Substitutions in a nanobody designed against THEM4

The starting design is a 115-residue nanobody that lies across several β-strands of the acyl-coenzyme A thioesterase THEM4 and reaches the loops on either side. All structures and binding effects described here are computed, with none measured. Residues are numbered sequentially along each chain, not by an antibody scheme.

Target sequence: MTNWADDRYCFACGEKNPIGMHLKFKINNNFIETSYVFPKEFQGYKNFVHGGMISLLLDEVMVNLPWHKIKVPVVSAELKIRLRKPLKVGEKVIARAYIVREKSRSFIIKGEVIKEETNEIIAEGESICIKIDAKQIK

Starting nanobody: EVQLVESGGGLVQTGDSLRLSCAASGSDIEDLLTAWFRQAPGKQRELVARVSFDDDITYADFAKVRFTISRDTAKQTVYLQMSSLRPEDTAVYYCAVTYMRQQYWGQGTQVTVSS

Folding the sequences together gives this model.
Amino acid sequence: MTNWADDRYCFACGEKNPIGMHLKFKINNNFIETSYVFPKEFQGYKNFVHGGMISLLLDEVMVNLPWHKIKVPVVSAELKIRLRKPLKVGEKVIARAYIVREKSRSFIIKGEVIKEETNEIIAEGESICIKIDAKQIK
Amino acid sequence: EVQLVESGGGLVQTGDSLRLSCAASGSDIEDLLTAWFRQAPGKQRELVARVSFDDDITYADFAKVRFTISRDTAKQTVYLQMSSLRPEDTAVYYCAVTYMRQQYWGQGTQVTVSS
Repeated sequence: MTNWADDRYCFACGEKNPIGMHLKFKINNNFIETSYVFPKEFQGYKNFVHGGMISLLLDEVMVNLPWHKIKVPVVSAELKIRLRKPLKVGEKVIARAYIVREKSRSFIIKGEVIKEETNEIIAEGESICIKIDAKQIK
Repeated sequence: EVQLVESGGGLVQTGDSLRLSCAASGSDIEDLLTAWFRQAPGKQRELVARVSFDDDITYADFAKVRFTISRDTAKQTVYLQMSSLRPEDTAVYYCAVTYMRQQYWGQGTQVTVSS
């Protein structure tokens, strides 16, 4: 049996990870949201944010939704990402996610990344998140 | 489908105030990521202000002191209150929203500030 624990070291949202993103989330009834500015350390090709880092932002915003909305802890089992447009280091983005469907053991969640200055959607995500039993959390 | 109608633009003098309105239909404005953009002749469209749910608000630097974005959920309307207007504020002002991977734009309202 896998035991899941949060020691505040998550790269994306962990407050104790000194090299982490330190994402903070806001939520209403339907959407979770976070904003971020990727620094140079997150670049792929010169001046462009690494696509894997945009994917990480999407994964984190989607996987956090069930917990923030209804206190159901989950893990990502499948992550589908479409990178539509490049993003430059220093450009502020907003990531949003919403639940498409809740099943007995999982959630289907979709998300998007929006460039704040232009309102362009630069990436889209879809995740299958698996509910984890309270006994699996320490 | 979300629909947006801007209103409240016009010709005003330097130093005047003006309130723009963006009426939304087809979704609850509390679910919308709503922004005002502007585009002056020959320039690129630029963010003026953005409001998300929970009244999380961002202003462009030029708007920070002189403009206020707000919303009225009973009227399903987002406002941009503009004060101390200057000739450089002359532009077409657009309301834009993002909702579930879709982006919607109003047709724009002209603001002209004379010297």

In CDR1, the nanobody's D31 hydrogen-bonds to target N30 and R96, and its L33 rests on target I94 and R96. In CDR2, F53 lies along the target stretch from K26 to E33, while R50 hydrogen-bonds to target N119 and the backbone of E116. CDR3 spans target F31, Y98 and residues from K110 to G125. Framework residues F37 and L47 meet the target loop that begins at E116. Each mutant is made from, and compared with, the working design, meaning the best one so far.

The first mutant is D54→M, in CDR2, where the aspartate only grazes target K26 and I27. It ranks far worse than the starting design, and the model cannot place it reliably. Such light contact does not explain the loss, though aspartate may support the turn of the loop in a way methionine cannot.

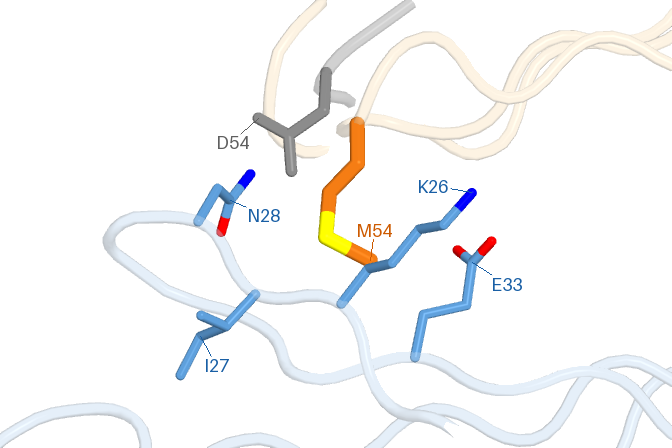
The D54→M site near target K26, I27, N28 and E33, with the old side chain gray, the new one orange and target residues blue. Dashes in these pictures mark polar contacts in a single prediction; the description keeps to bonds found in a majority of the models.

In CDR3, T98→V replaces a threonine that lies against target I114 and hydrogen-bonds to N119. The substitution is expected to enhance affinity and enters the working design. Valine contacts target I114, N119 and I121, although the threonine's hydrogen bond is gone, as is one between the backbone of nanobody R101 and target E112. Exchanging a hydroxyl for a methyl preserves the branched shape and probably suits the two isoleucines better.

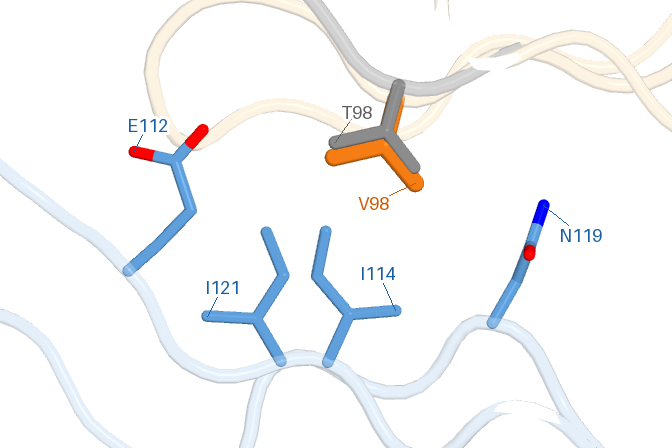
T98→V with target E112, I114, N119 and I121.

L32→G removes a CDR1 side chain that makes only slight contact with target R96. By the model, this mutant is far less likely to bind, and no dependable complex emerges. The leucine may matter mainly for the shape of CDR1, since its neighbours D31 and L33 both engage the target.

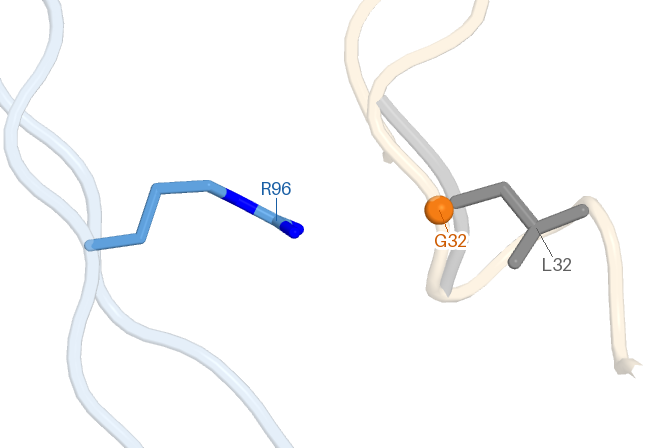
L32→G beside target R96.

F53→Y adds a hydroxyl to the CDR2 ring that sits against target K26, I27, N28 and E33. The mutant ranks far worse, with its position on the target left uncertain. One plausible reading is that the site has no room for a longer side chain, or no partner for a buried hydroxyl.

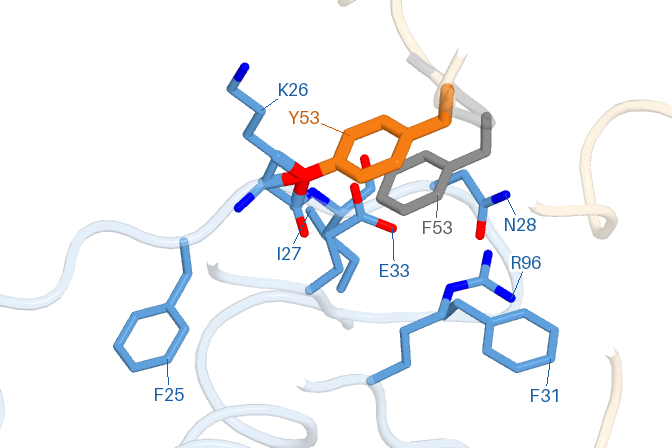
F53→Y among target K26, I27, N28, F31 and E33.

L32→R puts a long, positive side chain in place of the leucine at the edge of target R96. It is expected to reduce affinity sharply, and the model finds no convincing arrangement. Repulsion between the arginines could contribute, but glycine also fares badly without any charge, so loss of the leucine is the simpler inference.

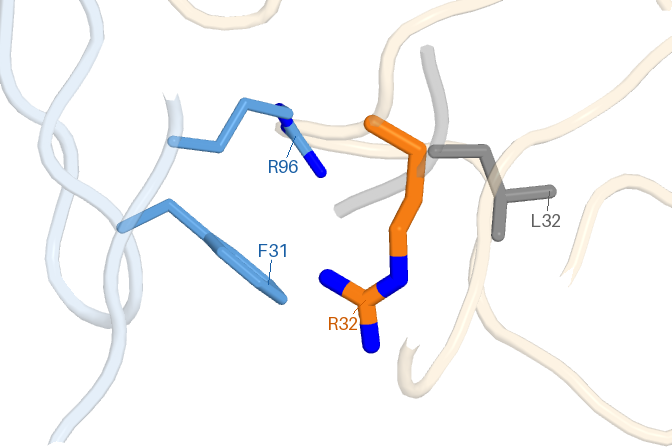
L32→R laid onto the working design's pose, near target F31 and R96.

Q103→Y changes a CDR3 glutamine that hydrogen-bonds to the backbone of target N119 and touches N119 and I121. This mutant ranks far worse and cannot be docked with confidence. A slim, neutral amide may fit beside this target loop where a rigid ring does not.

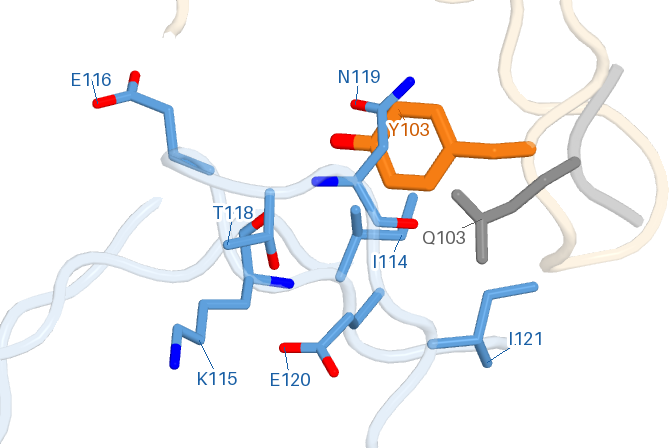
Q103→Y overlaid on the working design's pose, with target I114, N119, E120 and I121.

The next mutant combines D31→R + L33→R + R101→K. Nanobody D31 hydrogen-bonds to target N28, N30 and R96, L33 covers target I94 and R96, and R101 lies against target K110 and E124 while bonding to the backbone of G125. The model rates the combination far less likely to bind and gives it no reliable placement. Two new arginines near target R96 could be repelled, but the effects of the three substitutions cannot be separated.

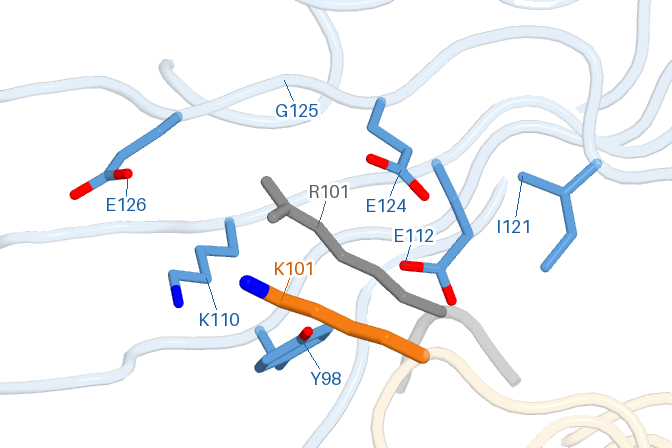
R101→K laid onto the working design's pose, near target K110, E112, E124 and G125.

L32→S places a small polar residue where leucine brushes target R96. It ranks far worse, without a well-defined complex. Glycine, arginine and serine differ widely yet share an outcome, which supports a structural role for the leucine that its target contacts do not reveal.

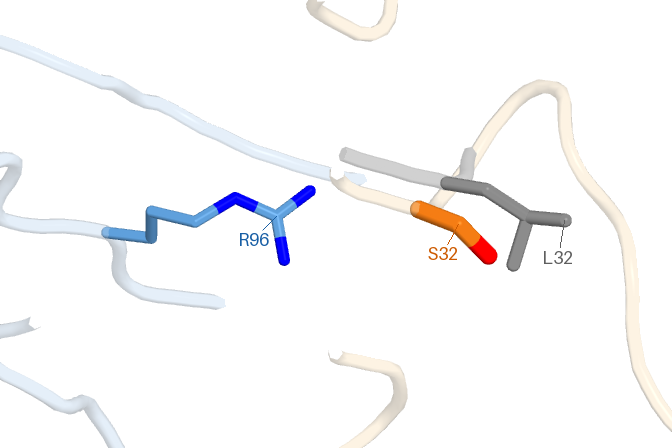
L32→S beside target R96.

F53→L exchanges the ring lying on target K26, I27, N28 and E33 for a smaller, branched hydrocarbon. The mutant ranks better and becomes the working design. Leucine keeps those contacts, adds target F31 and I32, and forms a backbone hydrogen bond to E33, while nanobody S52 loses its own bond to that glutamate. Taken with the tyrosine result, this suggests a tight site where a compact nonpolar residue lets the loop settle closer.

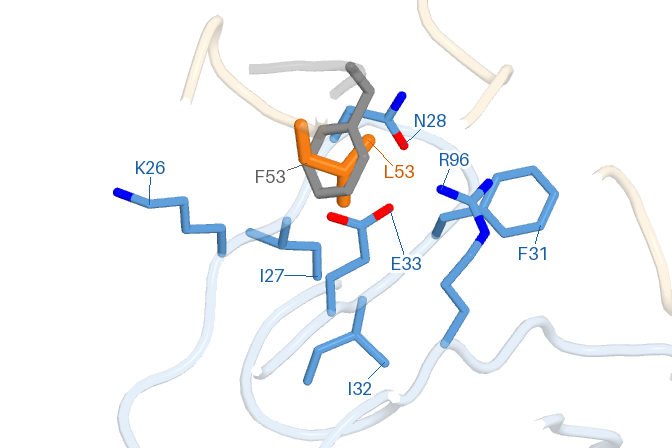
F53→L with target K26, I27, N28, F31, I32 and E33.

A96→G + M100→R + R101→L alters three CDR3 positions. Nanobody A96 scarcely reaches target N119, and M100 rests on target F31 and Y98. Nanobody R101 contacts target E112 and E124 but also sits near the like charge of K110. Together the substitutions are expected to enhance affinity, and all three are carried forward.

The glycine remains marginal to the interface, and the new R100 lies against target Y98. Nanobody L101 retains the contacts with target E112 and E124, including the backbone hydrogen bond to E112, but no longer meets K110 or G125. Relief of repulsion from K110 is a reasonable explanation, although no single mutant isolates it.

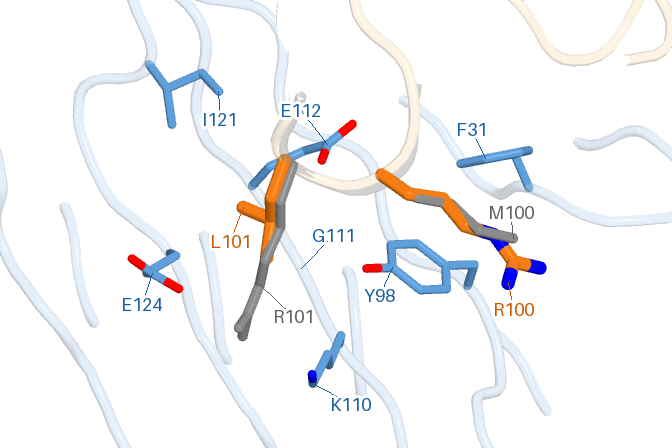
M100→R + R101→L with target F31, Y98, K110, E112 and E124.

In CDR2, S52→K lengthens a residue that now has only faint contact with target E33. By the model, the mutant is more likely to bind, and it becomes the working design. Lysine extends over target I94, hydrogen-bonds to S35 and forms a salt bridge with E116. Nanobody R50 gains a salt bridge to the same glutamate. These interactions apparently outweigh the cost of approaching the positive target K92.

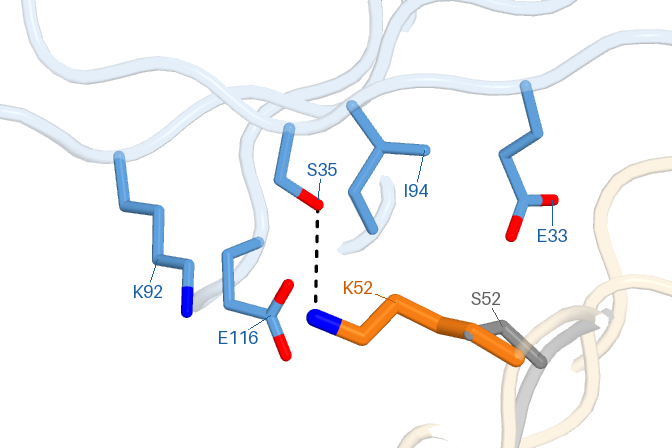
S52→K among target E33, S35, K92, I94 and E116.

L32→F + R50→I + Y99→L makes one substitution in each CDR. Nanobody L32 skims target R96, R50 engages target I94, E116 and N119, and Y99 leans on target F31. The mutant ranks far worse, and its binding position is unresolved. Isoleucine cannot reproduce the arginine's salt bridge or side-chain hydrogen bonds, but either of the other changes could also be responsible.

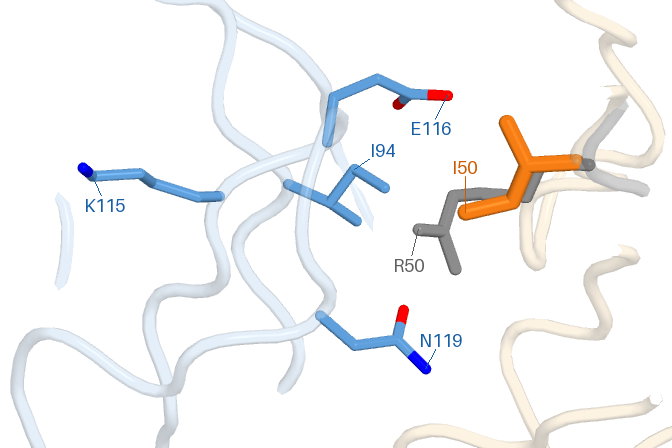
R50→I superimposed on the working design's pose, with target I94, K115, E116 and N119.

Y99→T replaces the CDR3 ring that meets target F31 with a short polar side chain. It is expected to reduce affinity. Threonine makes only glancing contact with target F31, R96 and E112, and nanobody D31 loses its hydrogen bond to target N28. The position probably needs the reach and broad surface of the ring.

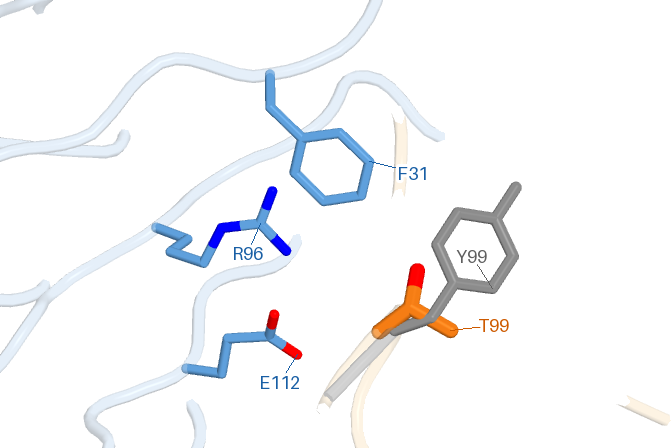
Y99→T near target F31, R96 and E112.

Q103→R introduces a charge where the glutamine now rests against target N119. The mutant ranks far worse. Arginine forms a salt bridge with target E112 and touches I121, but also approaches the positive target R96. Over in CDR1, D31 trades its hydrogen bonds to target N28 and N30 for one to N29 and a backbone bond to N30. The nanobody seems to shift as a whole, at a cost the new salt bridge does not repay.

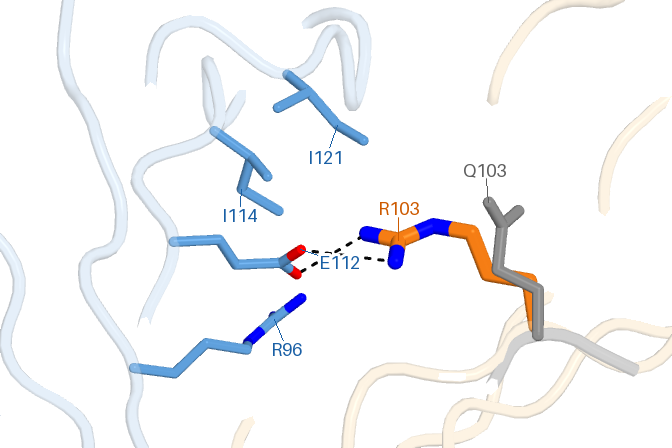
Q103→R with the earlier nanobody laid onto the new pose, near target R96, E112, I114 and I121.

In L32→F + G96→R + L101→N, the old L32 and G96 lightly touch target R96 and N119, respectively, while L101 contacts target E112 and E124. The model makes this mutant far less likely to bind and offers no trustworthy complex. A disturbed CDR1, crowding at the base of CDR3 and lost nonpolar contact are all possible causes, and none can be singled out.

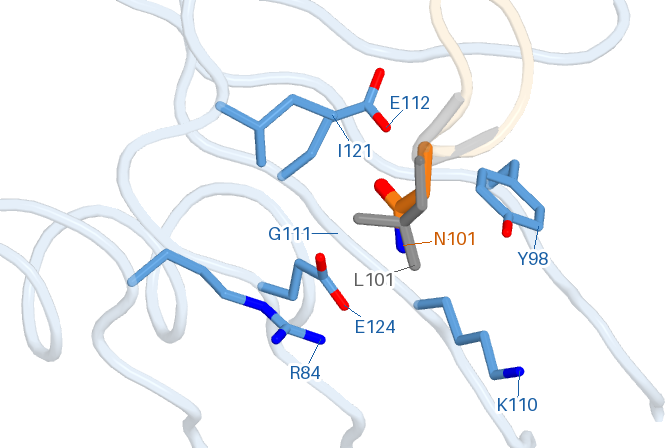
L101→N with target Y98, K110, E112 and E124.

D56→E adds a methylene to the CDR2 aspartate that forms a salt bridge with target K26. The mutant ranks about the same, and the working design is unchanged. Glutamate hardly reaches K26, but nanobody D54 takes over the salt bridge, which may compensate.

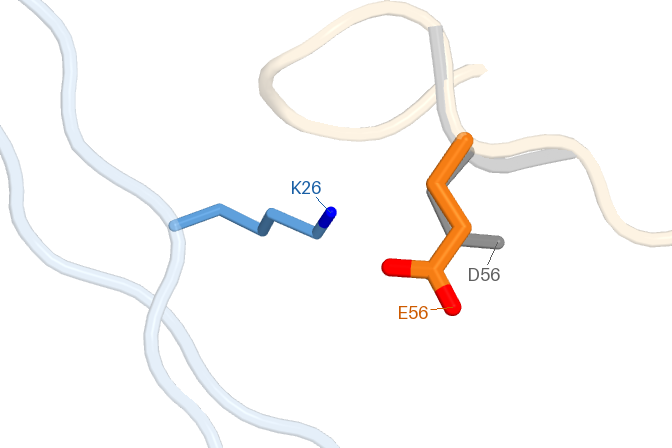
D56→E beside target K26.

The best design overall carries S52→K + F53→L + A96→G + T98→V + M100→R + R101→L. It ranks far better than the start, and its interface is predicted with confidence.

Final nanobody: EVQLVESGGGLVQTGDSLRLSCAASGSDIEDLLTAWFRQAPGKQRELVARVKLDDDITYADFAKVRFTISRDTAKQTVYLQMSSLRPEDTAVYYCGVVYRLQQYWGQGTQVTVSS

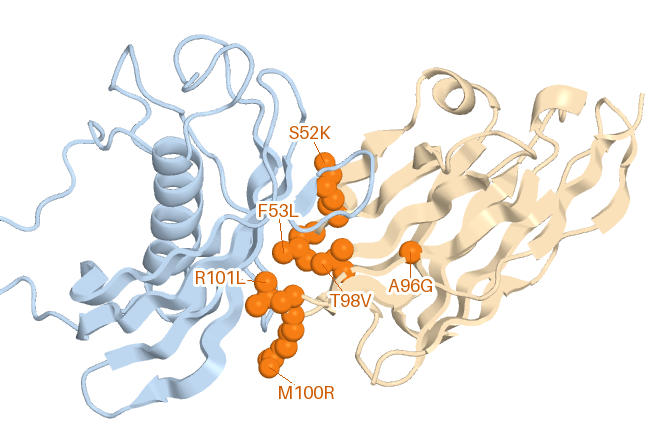
The whole final complex, with the target pale blue, the nanobody pale orange and side chains that differ from the start as orange spheres.

Against this face of THEM4, the predictions favor compact nonpolar side chains at two sites: leucine at nanobody position 53, along target K26 to E33, and valine at 98, against target I114 and I121. They also favor positive charge near target E116, supplied by K52 alongside R50. The modelled interface further rests on D31 bonding to target N28 and N30, L33 covering target I94, the ring of Y99 meeting target F31, and a CDR2 acid pairing with target K26. Nanobody G96, R100 and L101 are supported only as a group.

The predictions disfavor tyrosine at nanobody position 53, threonine at 99, and tyrosine or arginine in place of Q103, even when a salt bridge results. They also favor keeping nanobody L32 and D54, which make little contact with the target but whose tested replacements are all expected to reduce affinity greatly.